The surface this binder covers lies on a flavodoxin-like domain-containing protein from Oceanospirillales. It is built from several loops and the helical turns beside them, which present a tyrosine, a few polar and acidic side chains, and nonpolar groups from valine, methionine and proline. The binder is a 74-residue minibinder with two helices.

Target sequence: MAQIKIVVGSTYGNASQIAEDCAEQLQKMGHETDFLSEPTYEQVIDKPDVILICTSTVGQGEVPTNLMPLYCKLKDHQPDFSQVRFGLIALGDSSYETYAEGGKLMNELMRDLNAKPVGQALFIDSCETPDPDEAAASWVDEWSTKL

Starting binder sequence: SEAIRRKLRKLQKLERNIRKAIPKEQEYLRKAEEAGEEAEAAVIREVLVYLQEDLRETIAEREQAERELAAANQ

Predicted structure:
Amino acid sequence: MAQIKIVVGSTYGNASQIAEDCAEQLQKMGHETDFLSEPTYEQVIDKPDVILICTSTVGQGEVPTNLMPLYCKLKDHQPDFSQVRFGLIALGDSSYETYAEGGKLMNELMRDLNAKPVGQALFIDSCETPDPDEAAASWVDEWSTKL
Amino acid sequence: SEAIRRKLRKLQKLERNIRKAIPKEQEYLRKAEEAGEEAEAAVIREVLVYLQEDLRETIAEREQAERELAAANQ
Repeated sequence: MAQIKIVVGSTYGNASQIAEDCAEQLQKMGHETDFLSEPTYEQVIDKPDVILICTSTVGQGEVPTNLMPLYCKLKDHQPDFSQVRFGLIALGDSSYETYAEGGKLMNELMRDLNAKPVGQALFIDSCETPDPDEAAASWVDEWSTKL
Repeated sequence: SEAIRRKLRKLQKLERNIRKAIPKEQEYLRKAEEAGEEAEAAVIREVLVYLQEDLRETIAEREQAERELAAANQ
């Protein structure tokens, strides 16, 4: 069973709600979860095993403000995440050109830090995804089997 | 109609979420300004501009949906 840090970036609250549901689901499956709604660099570098990133996009393709300090510190300090596995749930609105760019920025950062992606990222489109809660729940079930 | 009611509920939820997000972003701005983090503060100011515009548009769409619903119930 894995120890999973759930890193949340949320402006409107949707990503935070999805992340909460995913955390509860992973706990029921026997994983230890650390839910980080205001994630700090110190929390994330403290013995990371698995990091599940659940983030929306804000403004013109940026990470949400609550996630920005972590993003900047990871980018500046460049910790070695070669022993870290990660997953991504990205929320966006495909009516905007910058759809899901916040999640793409986090994906690029984790890979630059040598973290190993697990499975494929889930992209939730508020325009096209009819049931985001169901999509996330189904994805997490399958994703956790690949840890 | 049912379609108009569903649209109205989505707009009402979005409006509530934006109204909650604005004071949170204002607090992040105050903290960034107090810490002298001017690059971060500039980004948060842009986010606030976006949120205010999004709120105005959402209110306009909600009010239009209310008019459509009232007309459909005639």

All structures and binding outcomes here are predicted in silico by a computational model, not measured. Each variant is made from the best design so far, called the parent sequence, and is compared with it.

The first variant combines Y28T in the binder's first helix with V47F in its second. The starting design has no reliable placement on the target, so neither Tyr28 nor Val47 has contacts to describe. The pair is disfavored by the calculation. The variant cannot be placed reliably either, which leaves no structural explanation, and both substitutions are dropped.

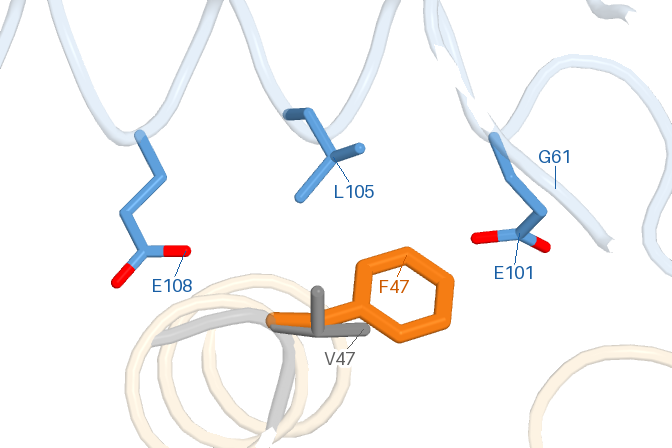
V47F is shown with the old binder laid onto the new pose, the old side chain in gray, the new one in orange, and target Gly61, Glu101, Leu105 and Glu108 in blue. In every panel, a dashed line is a polar contact in that particular model; a bond that most other predictions lack is treated as absent in the text.

A21E puts a longer, negatively charged side chain in place of a first-helix alanine whose contacts are likewise unknown. It is computed to be unfavorable. The binder's position remains uncertain, so contacts cannot say why, and Ala21 stays.

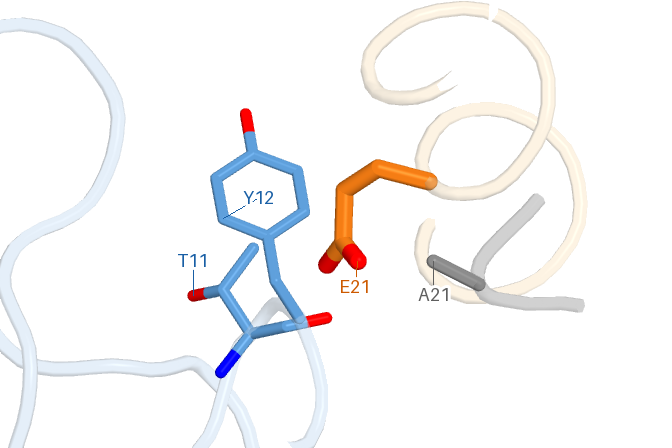
A21E is shown with target Thr11 and Tyr12.

E40F exchanges a second-helix glutamate, also without assignable contacts, for an aromatic residue. The calculation favors it. The binder now takes a well-defined position, with Phe40 resting against target Thr65, Met68 and Pro69. This largely nonpolar patch probably suits a phenyl ring better than a carboxylate, which is costly to remove from water. E40F enters the parent sequence.

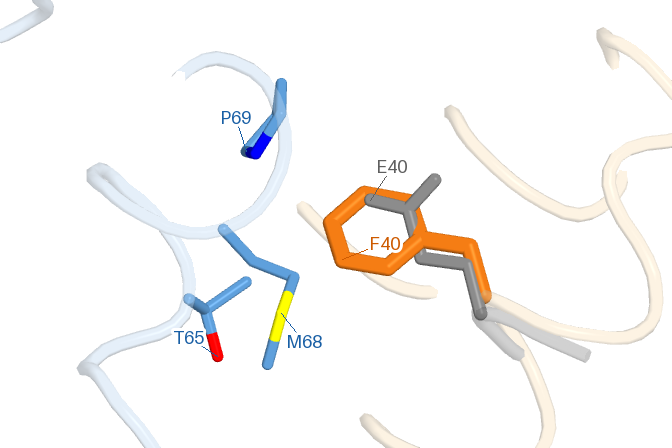
E40F is shown with target Thr65, Met68 and Pro69.

N17S and Y28N shorten two side chains on the first helix. Asn17 only grazes target Tyr12 and Asn14, whereas Tyr28 hydrogen-bonds to target Glu38 and lies against Thr65 and Asn66. This variant is strongly disfavored by the calculation, and its placement is no longer reliable. Losing the reach and ring of Tyr28 is a plausible cause, but the two substitutions are not tested separately. Neither is kept.

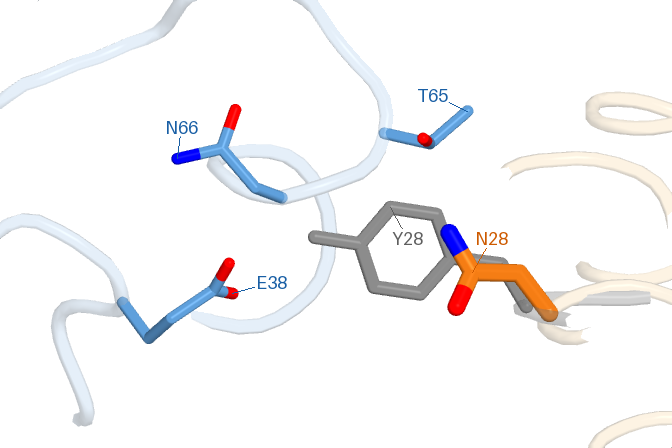
Y28N is shown with target Glu38, Thr65 and Asn66.

A21L enlarges an alanine that lightly touches target Thr11. The change is computed to be highly unfavorable, and the binder again has no dependable position. Since glutamate also fares poorly here, the helix may pass too close to the target to accommodate much more than a methyl group.

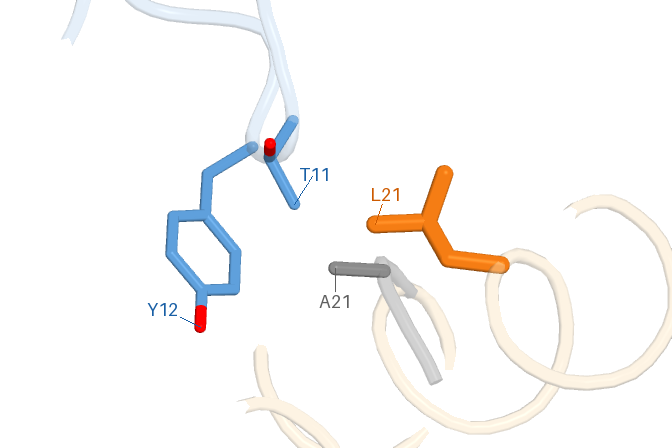
A21L is shown with target Thr11 and Tyr12.

L51M alters a second-helix leucine that sits against target Thr11 and Tyr12. It is computed to be favorable. Met51 keeps both partners, and new contacts appear elsewhere: binder Ala21 meets target Tyr12, binder Glu25 meets target Thr65, and binder Tyr50 hydrogen-bonds to target Gln60. The flexible, unbranched methionine may let both helices settle more closely onto the surface. L51M is carried forward.

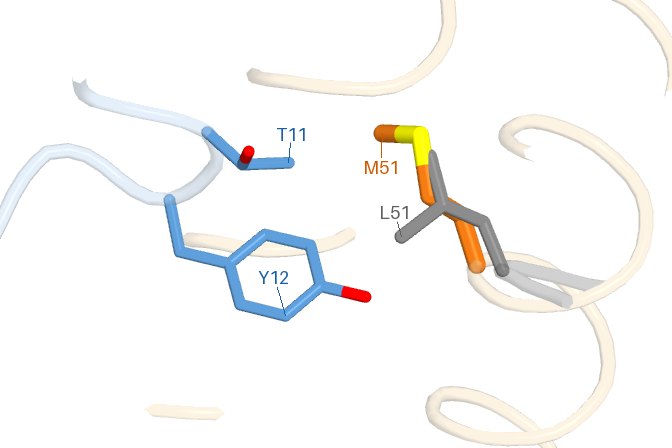
L51M is shown with target Thr11 and Tyr12.

One helical turn away, V47H replaces a valine whose only partner is target Val58. This substitution is favored by the calculation. His47 retains that contact and adds hydrogen bonds to target Glu62 and Thr65. An imidazole ring offers both a flat face for packing and two polar nitrogens, which likely suits a site where nonpolar and polar groups meet. His47 joins the parent sequence.

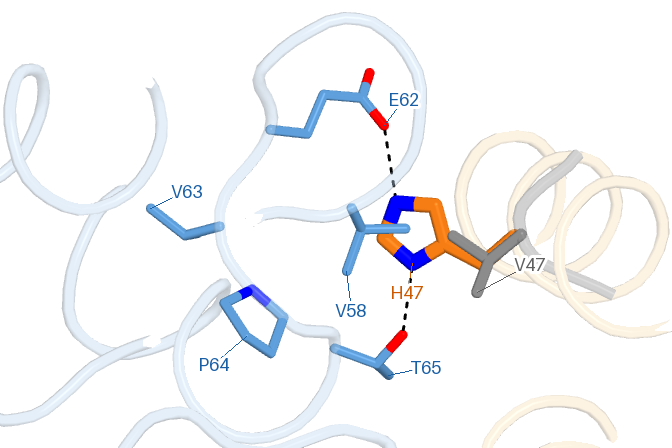
V47H is shown with target Val58, Glu62, Val63, Pro64 and Thr65.

H47N substitutes a smaller polar residue for the histidine that spans target Val58, Glu62 and Thr65. The calculation disfavors it. Asn47 still touches Val58 and bonds to Thr65, but the bond to Glu62 is gone. Elsewhere, binder Asn17 gains a hydrogen bond to the backbone of target Tyr12, and binder Glu46 is no longer close to the like-charged Glu62. Neither change compensates, suggesting that histidine's link to Glu62 matters.

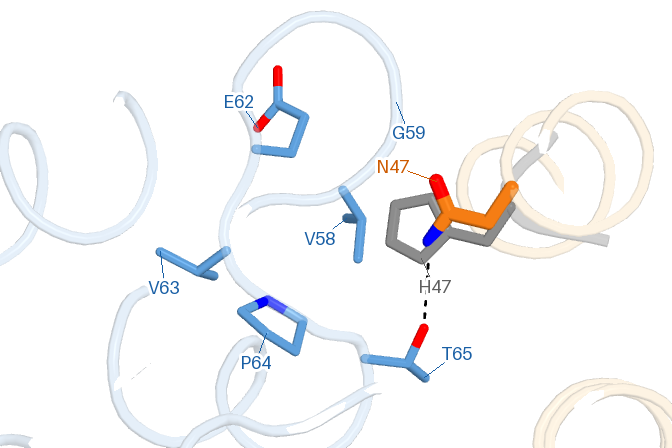
H47N is shown with target Val58, Gly59, Glu62, Val63, Pro64 and Thr65.

I18F introduces an aromatic ring where a first-helix isoleucine rests on target Tyr12. It is computed to be very unfavorable. Phe18 still contacts Tyr12, but neighboring binder Asn17 loses its packing against that residue. The larger ring may disturb the fit around the tyrosine, although so small a change in contacts does not fully explain so large an effect.

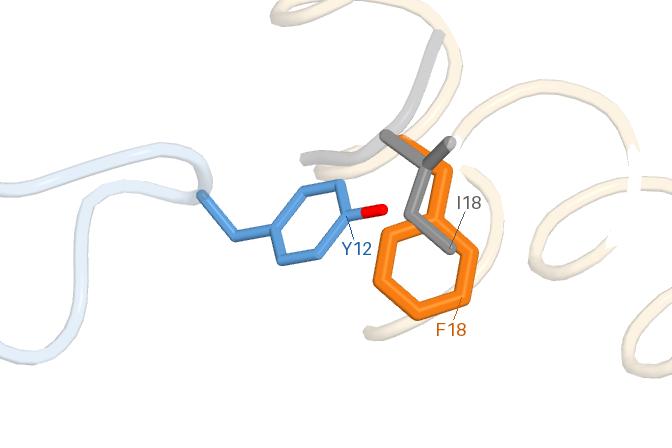
I18F is shown with target Tyr12.

F40L puts an aliphatic side chain in place of the ring covering target Thr65, Met68 and Pro69. The variant is disfavored by the calculation. Leu40 makes only a glancing contact with Met68. Being nonpolar is apparently not enough here, as the side chain also needs the breadth to cover the patch. Phe40 stays.

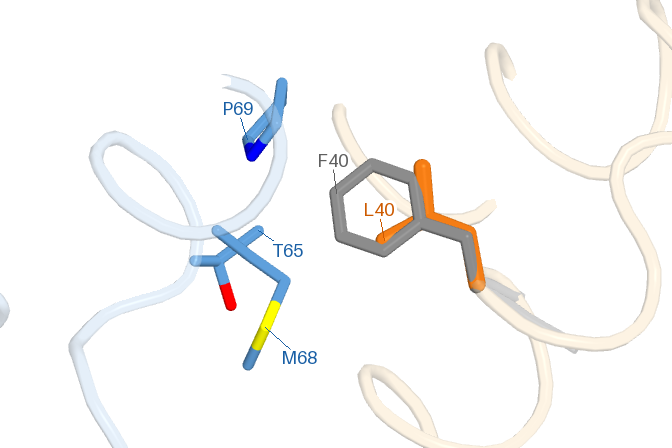
F40L is shown with target Thr65, Met68 and Pro69.

I44V removes one carbon from a second-helix isoleucine that leans on target Thr65. The change is computed to be roughly neutral. Val44 hardly reaches Thr65, so close packing at this spot seems to contribute little. With no clear gain, the parent sequence keeps Ile44.

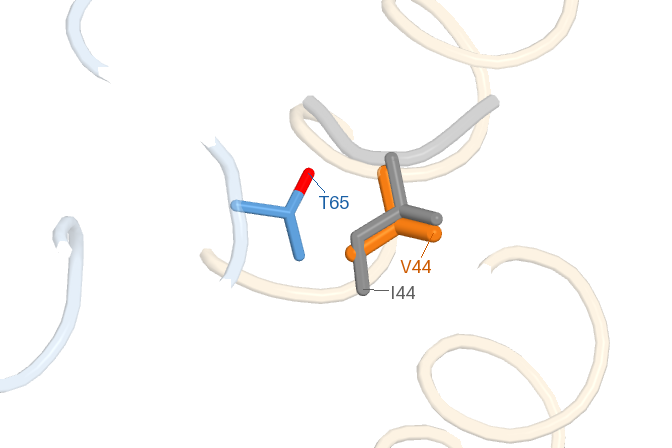
I44V is shown with target Thr65.

V43W and Y50N add an aromatic residue at one point on the second helix and remove one at another. Val43 only brushes target Glu62 and Met68, while Tyr50 lies over target Gly59. Together they are strongly disfavored by the calculation. Trp43 contacts target Val58, Glu62, Thr65 and Met68 and hydrogen-bonds to Glu62, but Asn50 finds no lasting partner. Binder His47 loses its own bond to Glu62 while gaining contact with target Thr11, and binder Asn17 bonds to the target backbone at Tyr12. The cost may come from removing the tyrosine, from tryptophan competing with histidine, or from both. A side chain rich in new contacts does not guarantee a better design.

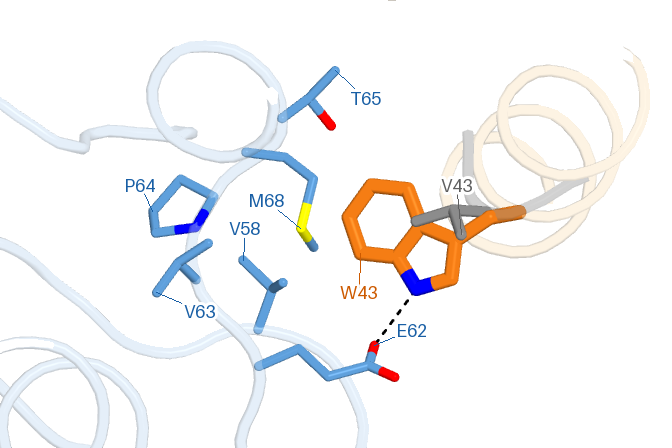
V43W is shown with target Val58, Glu62, Val63, Pro64, Thr65 and Met68.

H47L places a nonpolar side chain where histidine touches target Val58 and hydrogen-bonds to Glu62 and Thr65. It is computed to be highly unfavorable. Leu47 keeps only the Val58 contact. Packing is also lost between binder Glu25 and target Thr65, and between binder Asp54 and target Tyr12. Although binder Glu46 is no longer near Glu62, losing histidine's hydrogen bonds seems to loosen the wider interface.

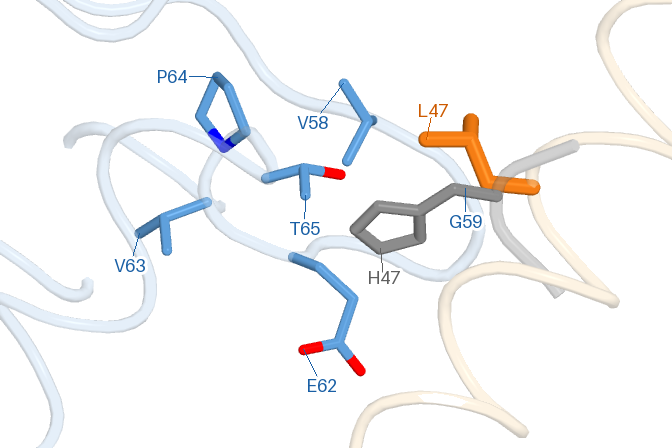
H47L is shown with target Val58, Gly59, Glu62, Val63, Pro64 and Thr65.

D54L replaces a second-helix aspartate that both touches and hydrogen-bonds to target Tyr12. The calculation disfavors this substitution. Leu54 preserves the packing, but its side chain cannot form a hydrogen bond. Tyrosine has a polar hydroxyl as well as a ring, and this position probably serves it best with a hydrogen-bond acceptor.

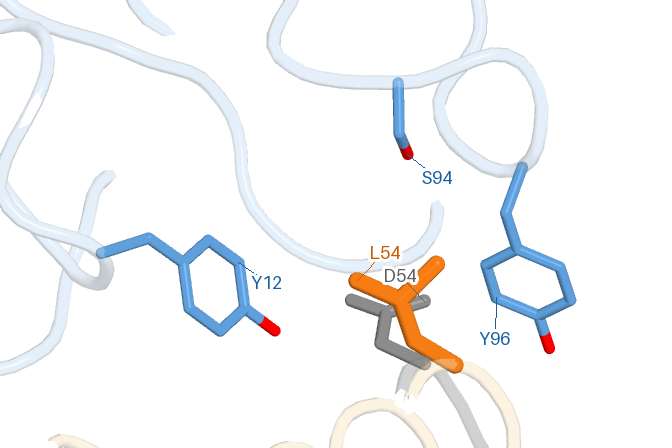
D54L is shown with target Tyr12, Ser94 and Tyr96.

M51Y swaps the methionine lying against target Thr11 and Tyr12 for an aromatic residue. It is neither favored nor disfavored by the calculation. Tyr51 contacts the same residues, and binder Asn17 gains a hydrogen bond to the backbone of Tyr12. The position appears to accept a flexible chain or a flat ring, both of which reach farther than leucine. Met51 remains in the parent sequence.

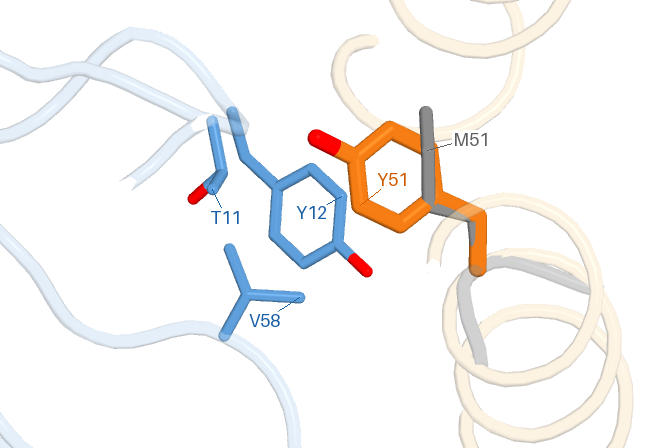
M51Y is shown with target Thr11, Tyr12 and Val58.

N17D and E46R change the charge on both helices. In the parent sequence, Asn17 rests on target Tyr12, and Glu46 lies near target Glu62. The pair is computed to be favorable. Asp17 only skims target Tyr12 and Asn14, while Arg46 forms a salt bridge with Glu62. Turning a repulsion into an attraction is a plausible explanation, though neither substitution is tested alone and the gain belongs to the pair. Both are carried forward.

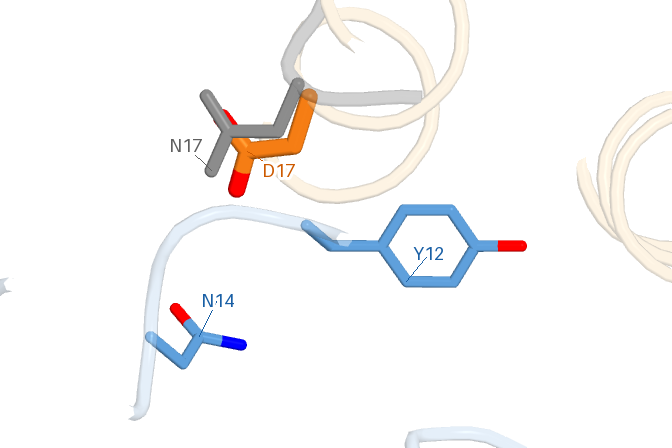
N17D is shown with target Tyr12 and Asn14.

H47I brings a branched, nonpolar residue to the position where histidine now contacts target Val58 and Pro64 and hydrogen-bonds to Glu62 and Thr65. It is disfavored by the calculation. Ile47 touches only Val58, and a new contact between binder Tyr50 and target Gln60 does not make up the difference. As with valine and leucine, the likely shortcoming is a side chain that offers nothing to the surrounding polar groups.

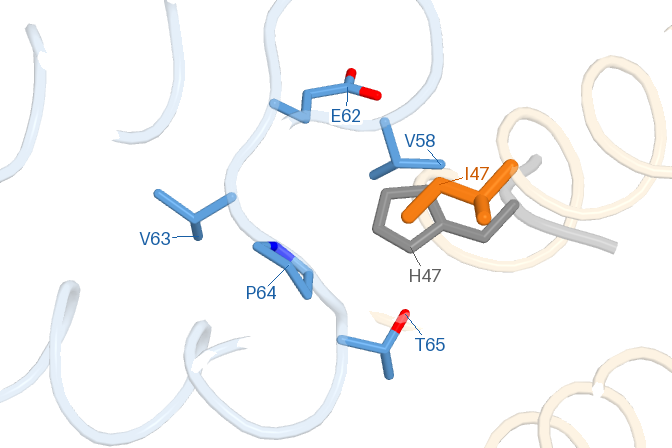
H47I is shown with target Val58, Glu62, Val63, Pro64 and Thr65.

The best design of the series carries N17D, E40F, E46R, V47H and L51M. The calculation strongly favors it over the starting design, and its interface is predicted with confidence.

Final binder sequence: SEAIRRKLRKLQKLERDIRKAIPKEQEYLRKAEEAGEEAFAAVIRRHLVYMQEDLRETIAEREQAERELAAANQ

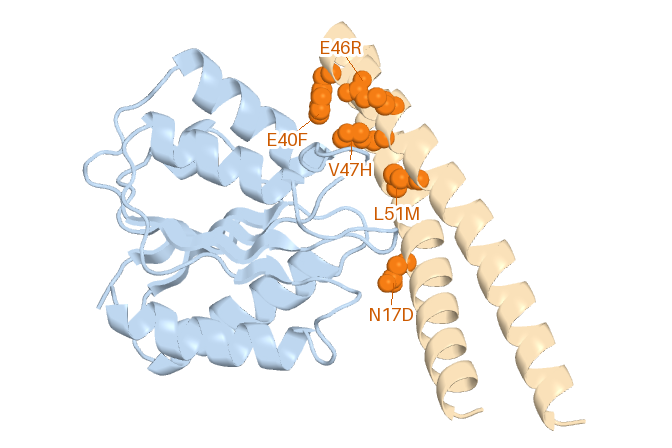
The final complex is shown with the target in pale blue, the binder in pale orange, and the side chains that differ from the start as orange spheres.

Against this target, the predictions favor a broad aromatic side chain at binder position 40, covering target Thr65, Met68 and Pro69. At position 47 they favor histidine, which fits against target Val58 and Pro64 while hydrogen-bonding to Glu62 and Thr65. Beside it, an arginine at 46 complements the charge of Glu62 and is favored in combination with aspartate at 17.

Target Tyr12 is the other center of the modelled interface, surrounded by binder Ile18, Ala21, Met51 and Asp54. Here the predictions favor isoleucine over phenylalanine at 18, a small residue at 21, methionine or tyrosine at 51, and a hydrogen-bond acceptor at 54. Binder Glu25 and Tyr28 add hydrogen bonds to target Thr65 and Glu38, respectively, and binder Tyr50 covers target Val58 and Gly59. Position 44 accepts isoleucine or valine about equally.

The predictions argue against extra bulk at 18 or 21, glutamate or leucine at 40, an aliphatic residue or asparagine at 47, and leucine at 54. They also suggest keeping the binder's tyrosines at 28 and 50, though that evidence comes only from paired substitutions.